# Reading an antibody interface with a Megasphaera nucleotidyltransferase

The target is a nucleotidyltransferase family protein from Megasphaera. Its site combines a glutamate-rich helix, the loop that follows, and a neighbouring patch of acidic and hydrophobic residues.

Target sequence: MGIIMTVYSIYEEPVQRVKDVVLQHFKERDVRVYLFGSWARGEQKMSSDIDIAIDSRDDISYEITLLRERLEESTIPRHVDVVDMHHAGAALCRRIREEGVLWKE

Starting antibody Fv: VH: QVQLVQSGAEVKKPGASVKVSCKASGYALANKKKHWVRQAPGQGLEWMGRIKLDGIDIKYAPRLQDRVTMTRDTSTSTVYMELSSLRSEDTAVYYCARLRQFFPNDYWGQGTTVTVSS VL: DVVMTQSPLSLPVTLGQPASISCKSSQSVENKFGINYLHWFQQRPGQSPRRLIYKASDRDSGVPDRFSGSGSGTDFTLKISRVEAEDVGVYYCMQSKQGPRTFGQGTRLEIK

This is the structural model for those sequences.
């Protein structure tokens, strides 16, 4: 019983690892960061992709590219999709703002 | 100088193994994910697999997974590909490469010719 | 495995004329956000491959703007607006959407 509780408590969730990487990447920038998709809705499976959205007033395409590279080079055992809301369609952006979990303001 | 430098040509008999090295120099390549791609004479390119920087997160092409092993040495910024139970159809040029999906530019080693003959 | 089919396999072109190479995948290489995991490579005679285009349409640094990529889903095209002598070689498409990564069979471009 205690061993089972200890095993679960020491595992770092893939989502938390993604959060740490993304927030560190943008720590000096004025952007909003959302988790969205199945993980945000609580509909995820163990293998579900992790969907992240970045909302910036400025064009940060370069920083988005660097983040994607950093995530791809990591050992996080999930695919992470990064959406640049500056270049996304209005319907998707509205859905993210309505349904997303805000990680950074 | 940013480059991938591979070990020299090998001649092997059927049933033997070959281990090819790929040494990275330069910040853009050192201890980053590497891919292996081979090319039989007169043929196209075949992806063999890739190894990430922890040396544990490795993916192999299913056709080769029983015979290929990829390893790395962080201290020398070198990755290795070993192919066992060699057959004549394994005769090819073997490339290591740094391939990026979202950022400009890839890097390829010069290639290592492996010839498998009786 | 995702099968990548190129056409033509042999492409003789007069210097200064355009060239076009088709690549079709056996299943979509586009994700749900519109990113196409399709890349184009050039292999000059006696050399290692070199990437020209990534994500279907983005040129690598140092690749001349006469090279352009287009398409989505399962149907992709590489165009060279004016073929030059240094463009001689074999061109491959590759998908990275599904493992294993797979290449087309190659298109040999020659100056006639």
């Amino acid at each position: 019983m205690g061993i089972i509780m200890t095993v679960y408590s020491i595992y770092e969730e893939p989502v938390q690892r993604v959060k740490d990487v993304v927030l560190q990447h943008f720590k000096e920038r004025d952007v909003r960061v959302y988790l969205f998709g199945s993980w945000a809705r609580g509909e995820q499976k163990m293998s579900s992709d992790i969907d992240i959205a970045i909302d910036s007033r400025d064009d940060i395409s370069y920083e988005i590219t660097l983040l994607r590279e950093r995530l791809e080079e990591s050992t996080i055992p999930r695919h992470v999709d990064v959406v640049d809301m500056h270049h996304a369609g209005a319907a998707l952006c509205r859905r993210i703002r309505e349904e997303g979990v805000l990680w950074k303001e | 100088q940013v480059q991938l430098v591979q070990s020299g040509a090998e001649v092997k008999k059927p049933g033997a193994s070959v281990k090819v090295s790929c040494k990275a120099s330069g910040y853009a390549l050192a201890n980053k994910k590497k891919h292996w791609v081979r090319q039989a004479p007169g043929q196209g390119l075949e992806w063999m697999g890739r190894i990430k920087l922890d040396g544990i997160d490795i993916k192999y092409a299913p056709r080769l997974q029983d015979r290929v092993t990829m390893t790395r040495d962080t201290s020398t910024s070198t990755v290795y590909m070993e192919l066992s139970s060699l057959r004549s159809e394994d005769t090819a040029v073997y490339y290591c490469a740094r391939l990026r999906q979202f950022f400009p530019n890839d890097y390829w080693g010069q290639g290592t010719t492996v010839t498998v003959s009786s | 495995d995702v099968v990548m089919t190129q056409s033509p396999l042999s492409l003789p072109v007069t210097l200064g004329q355009p060239a076009s190479i088709s690549c079709k995948s056996s299943q979509s290489v586009e994700n749900k956000f519109g990113i196409n995991y399709l890349h184009w490579f050039q292999q000059r005679p006696g050399q290692s491959p070199r990437r020209l285009i990534y994500k279907a349409s983005d040129r690598d640094s140092g690749v001349p703007d006469r090279f352009s990529g287009s398409g989505s889903g399962t149907d992709f095209t590489l165009k060279i607006s004016r073929v030059e002598a240094e463009d001689v070689g074999v061109y491959y498409c590759m998908q990275s959407k599904q493992g294993p990564r797979t290449f087309g069979q190659g298109t040999r471009l020659e100056i006639k």

All structures and outcomes here are computed, so each verdict reflects a prediction about the interface and not a measured affinity.

Binder residues are marked VH or VL and numbered sequentially along each chain, without an antibody numbering scheme. Unmarked residues belong to the target. Each trial modifies the incumbent, the best design so far, and is compared with it.

## Trial 1: VH D54E/R100G

VH D54 rests against T75, and VH R100 lies along E69, forming a salt bridge. What follows from lengthening the first side chain and removing the second?

Prediction: The variant ranks worse and is dropped. It has no reliably modelled pose, so contacts cannot explain the result, and neither replacement can be singled out.

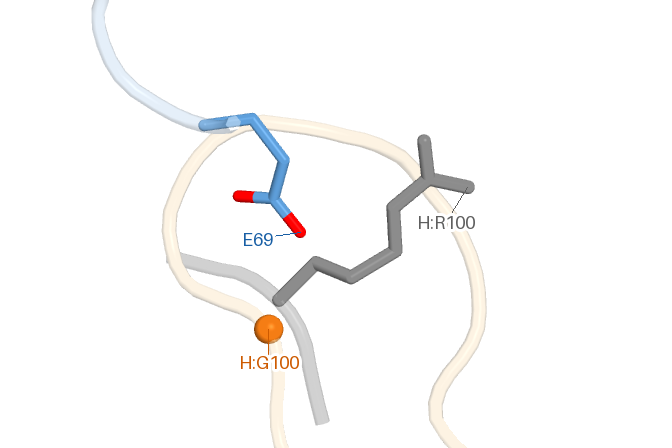
VH R100G beside E69, with the old side chain in gray, the new residue in orange and the target in blue. Throughout, dashed lines are the polar contacts of just the one model drawn; only those that persist from model to model count as bonds in the text.

## Trial 2: VL K32M/I35E

In CDR-L1, VL K32 forms a salt bridge with D51, while VL I35 grazes R68. How do methionine and glutamate compare?

Prediction: The pair is predicted to be neutral and is not kept. VL E35 pairs with R68, but VL M32 only brushes D81, and VL N31 loses its hydrogen bond to D81. Gains and losses may cancel.

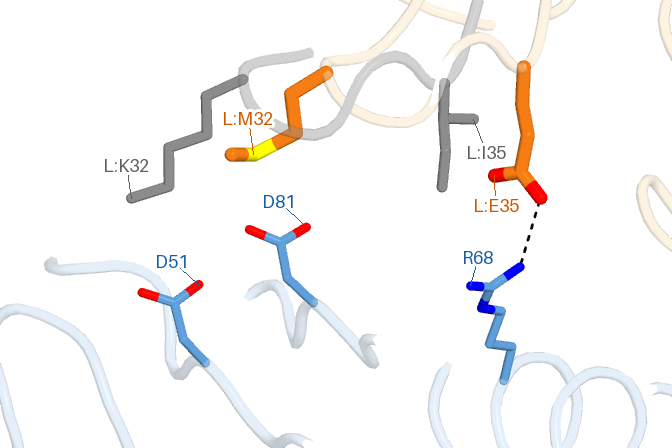
VL K32M/I35E with D51, R68 and D81.

## Trial 3: VL F33Y

VL F33 nestles among F36, D51, D81, V83 and L92. Does adding a hydroxyl matter?

Prediction: The ranking is essentially unchanged, and the incumbent stays. Tyrosine keeps these contacts and adds a hydrogen bond to D51, which may only repay the cost of taking the hydroxyl out of water.

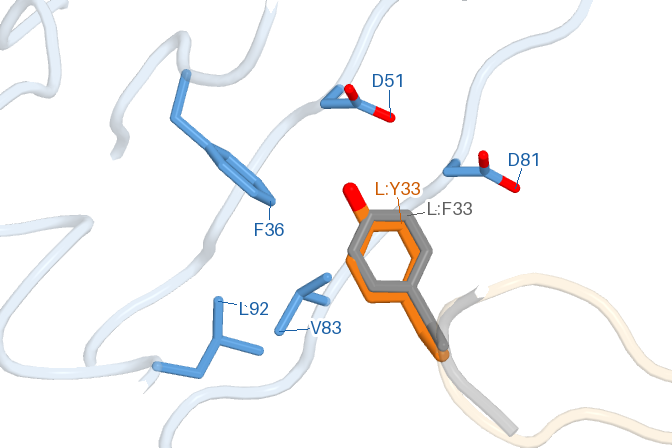
VL F33Y among F36, D51, D81, V83 and L92.

## Trial 4: VH R100I

In CDR-H3, VH R100 meets E69 through both packing and charge. What happens with uncharged isoleucine?

Prediction: Expected affinity is about the same, so arginine remains. Isoleucine still touches E69, which gains a backbone hydrogen bond from VH F102 and contact with VH F103. The salt bridge appears replaceable.

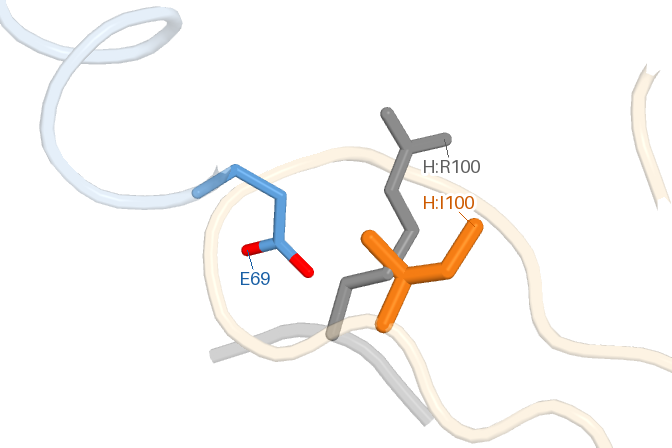
VH R100I next to E69.

## Trial 5: VH F102Y

VH F102, also in CDR-H3, leans on R68 of the target helix. What does a hydroxyl do on this ring?

Prediction: The modelled interface improves greatly, and this variant becomes the incumbent. Tyrosine still leans on R68, and VH F103 now reaches E69. A polar ring tip may suit these charged surroundings, but the contacts do not explain so large a gain.

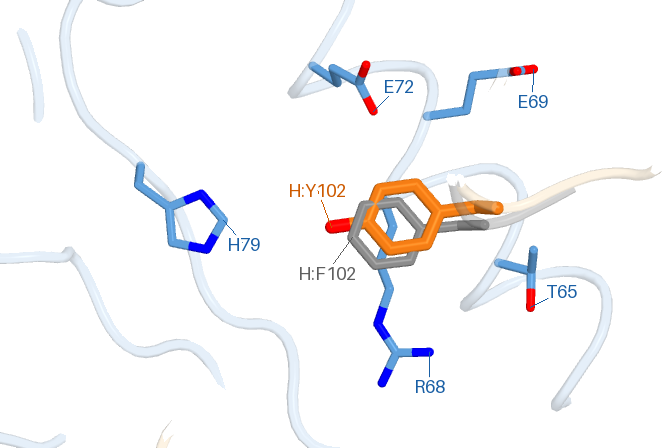
VH F102Y with T65, R68, E69, E72 and H79.

## Trial 6: VH F103Y/VL N31E

VH F103 covers Y62, T65, L66 and E69, and VL N31 hydrogen-bonds to D81. How do tyrosine and glutamate fare here?

Prediction: The design is predicted to bind worse and is set aside. VH Y103 no longer reaches E69, and VL E31 puts negative charge near D81. Repulsion may outweigh new contacts, including a VL K32 salt bridge to D81, though either replacement could be responsible.

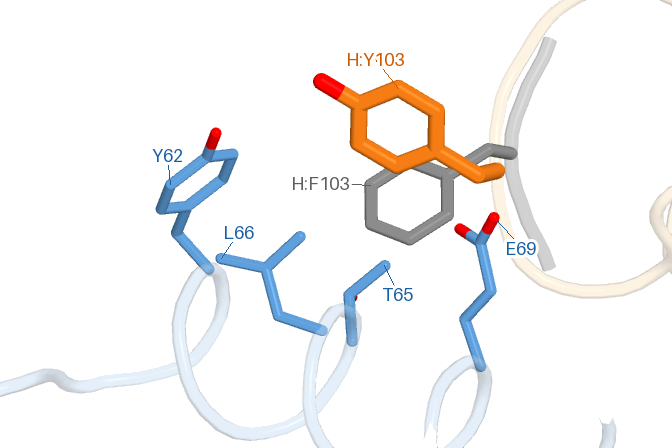
VH F103Y against Y62, T65, L66 and E69.

## Trial 7: VH Q101K

VH Q101 touches E72 and hydrogen-bonds to it. What is the effect of a positive charge here?

Prediction: The variant ranks level with the incumbent, which stays. A salt bridge replaces the hydrogen bond, while VH K33 loses its packing against E72. Since VH K33 already pairs with that glutamate, another cation may add little.

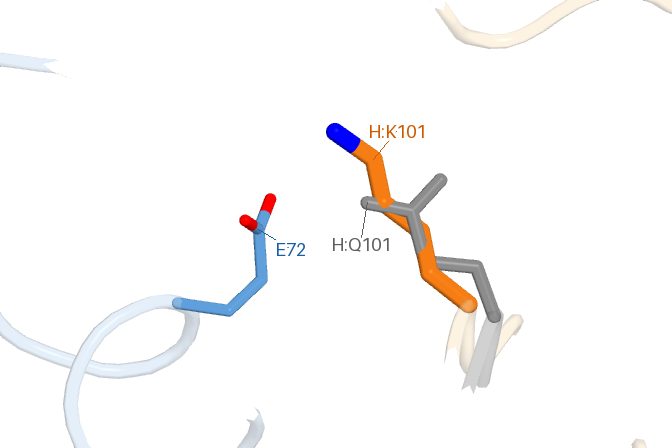
VH Q101K beside E72.

## Trial 8: VH R100G

In the incumbent, VH R100 forms a salt bridge with E69. What does glycine do on its own?

Prediction: The replacement is expected to reduce affinity sharply and is rejected. Glycine makes no lasting contact, and VH K52 loses its hydrogen bond to the E72 backbone. Because isoleucine is tolerated in trial 4, lost bulk or a looser loop is a likelier cause than lost charge.

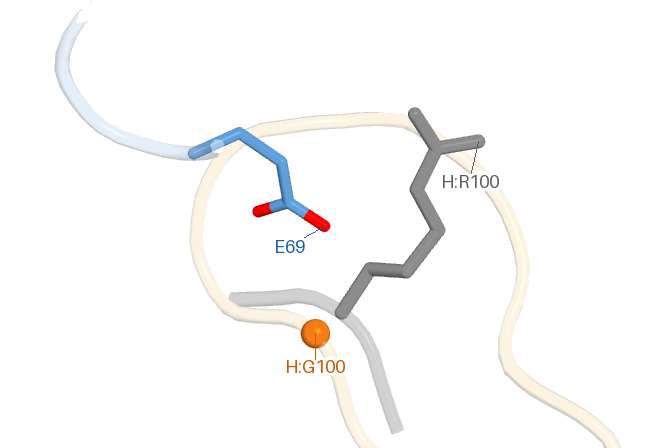
VH R100G near E69.

## Trial 9: VH R98K/Y102D

VH R98 forms salt bridges with E69 and E73, and VH Y102 lies against R68. How does the design respond to lysine and aspartate?

Prediction: It ranks far worse, and neither replacement is kept. No dependable pose emerges, leaving the contacts and each replacement's share unknown.

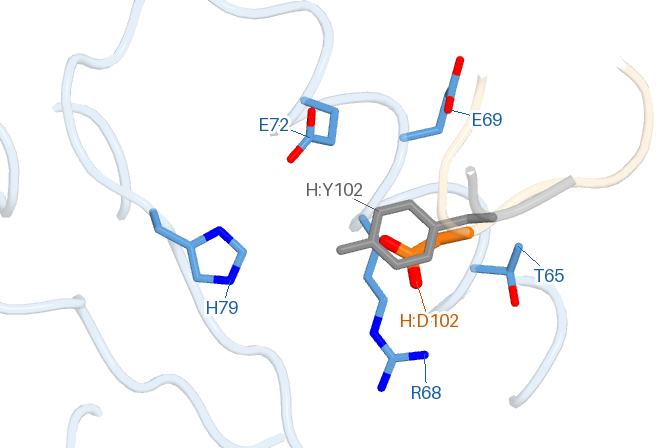
VH Y102D with T65, R68, E69, E72 and H79.

## Trial 10: VH D57T

VH D57, in CDR-H2, has no consistent contact with the target. Does threonine make a difference?

Prediction: The replacement is predicted to be beneficial and joins the incumbent. Threonine settles against T75 in the target loop. Its methyl group probably supplies packing, and shedding a negative charge may help near an acidic site.

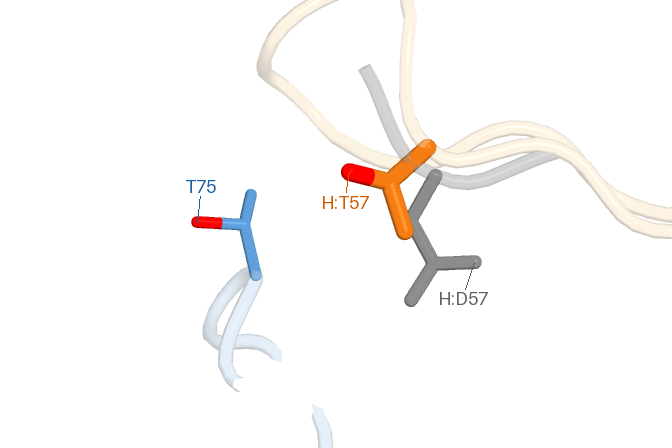
VH D57T beside T75.

## Trial 11: VL Y37F

VL Y37, in CDR-L1, makes only glancing contact with H79. What happens without its hydroxyl?

Prediction: The modelled interface deteriorates, so tyrosine stays. Phenylalanine has no stable contact with the target, suggesting that the hydroxyl provides the reach toward H79.

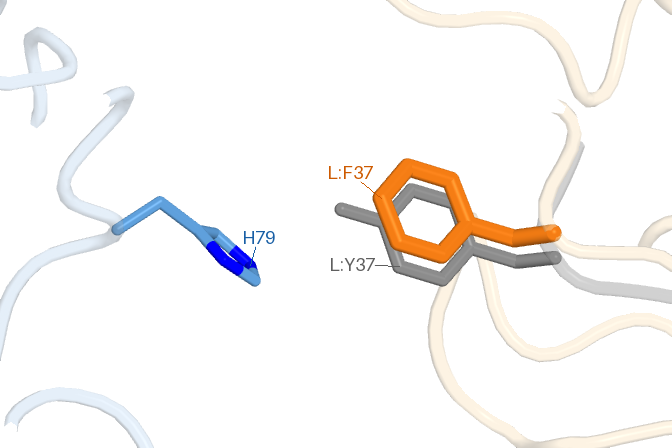
VL Y37F near H79.

## Trial 12: VH Y102M

VH Y102 now rests against both R68 and E69. How does flexible methionine compare?

Prediction: This variant is predicted to bind far worse and is discarded. Methionine retains only R68. Elsewhere, VL R101 loses a salt bridge to E72, and packing is lost between VH K33 and E72 and between VL I35 and R68. Tyrosine may help seat the surrounding loops.

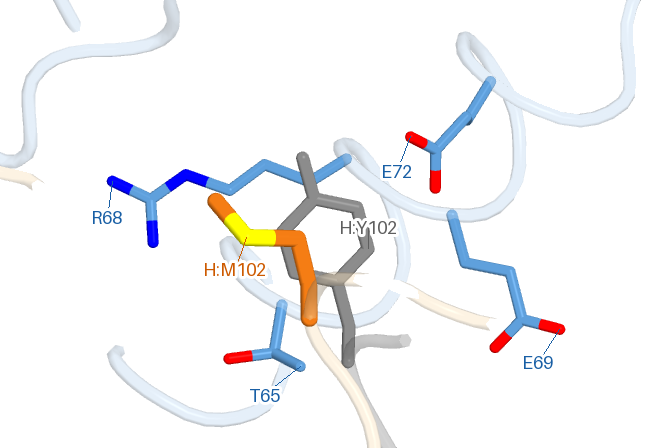
VH Y102M with T65, R68, E69 and E72.

## Trial 13: VH Y102D

VH Y102 contacts positive R68 and negative E69. What does aspartate alone do here?

Prediction: It is predicted to be strongly deleterious, and the incumbent stands. Aspartate touches R68 without forming a salt bridge and gives up E69, while VH Q101 loses its hold on E72. A short acid probably fits poorly by these glutamates. This could account for trial 9, without showing VH R98K to be harmless.

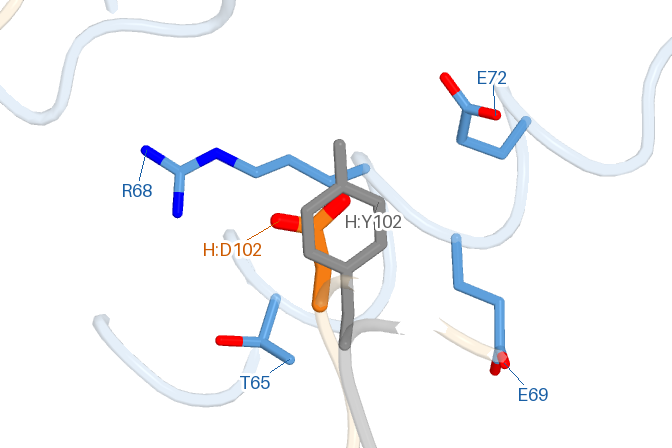
VH Y102D alongside T65, R68, E69 and E72.

## Trial 14: VH F103L/VL I35M

VH F103 spans Y62, T65, L66 and E69, and VL I35 sits against R68. What comes of leucine and methionine in their places?

Prediction: Together they are expected to enhance affinity, and both are carried forward. Leucine keeps all but Y62, and methionine keeps R68. VH Y102 gains a backbone hydrogen bond to E69, while VH R100 trades its E69 salt bridge for packing. CDR-H3 may sit more snugly, but neither replacement can be credited alone.

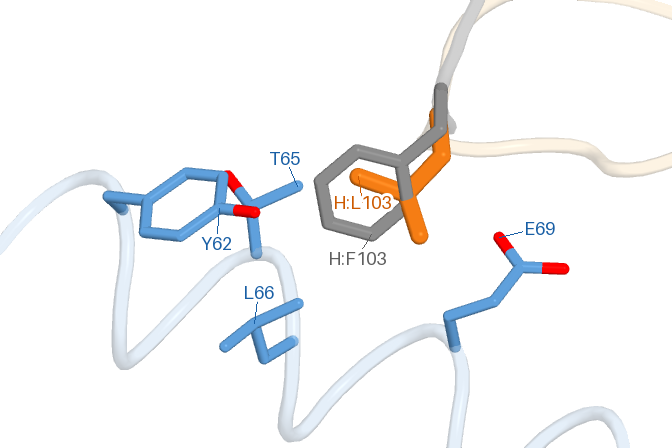
VH F103L with Y62, T65, L66 and E69.

## Trial 15: VH R98K/VL Y37L

VH R98 now forms a salt bridge with E73, and VL Y37 presses against H79. How do lysine and leucine perform?

Prediction: The pair ranks far worse and is not adopted. Neither new side chain stays in touch with the target, VH Y102 loses E69, and VL N31 loses its hydrogen bond to D81. Shorter reach at either position is a plausible cause.

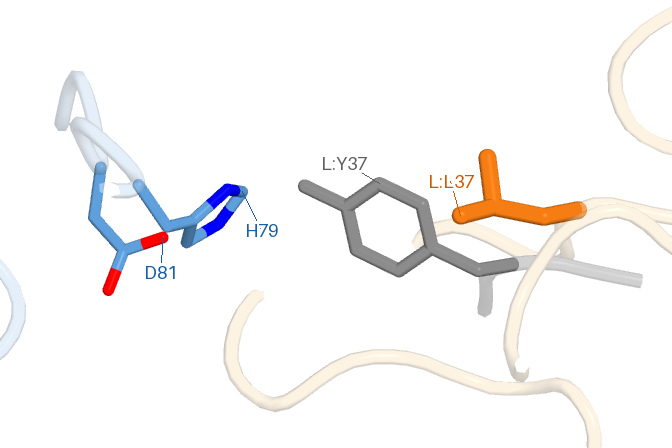
VL Y37L near H79 and D81.

## The resulting design

The best design comes from trial 14. It carries VH D57T/F102Y/F103L and VL I35M, ranks far better than the start, and has a confidently predicted interface.

Final sequence: VH: QVQLVQSGAEVKKPGASVKVSCKASGYALANKKKHWVRQAPGQGLEWMGRIKLDGITIKYAPRLQDRVTMTRDTSTSTVYMELSSLRSEDTAVYYCARLRQYLPNDYWGQGTTVTVSS VL: DVVMTQSPLSLPVTLGQPASISCKSSQSVENKFGMNYLHWFQQRPGQSPRRLIYKASDRDSGVPDRFSGSGSGTDFTLKISRVEAEDVGVYYCMQSKQGPRTFGQGTRLEIK

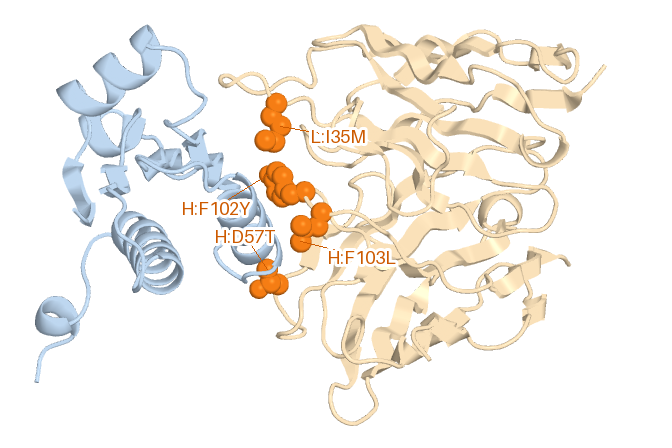
The whole final complex, with the target pale blue, the binder pale orange and side chains that differ from the start as orange spheres.

## What this target wants from a binder

Along the helix, the predictions favor tyrosine at VH 102, against R68 and E69, far above phenylalanine, methionine or aspartate. They favor a substantial side chain at VH 100, whether arginine or isoleucine, and leucine at VH 103 together with methionine at VL 35. Positive VH K33 and VH R98 complement E72 and E73.

At the target loop, VH K52 hydrogen-bonds to the backbone, and threonine is preferred to aspartate at VH 57, beside T75. On the neighbouring patch, the favored models have phenylalanine or tyrosine at VL 33, asparagine at VL 31 facing D81, and tyrosine at VL 37 reaching H79.

The predictions argue against glycine at VH 100 and against giving up either tyrosine at VH 102 or VL 37. VH D54E, VH R98K, VH F103Y and VL N31E merit caution, although they appear only in pairs. An added salt bridge or hydrogen bond does not by itself ensure a better modelled interface.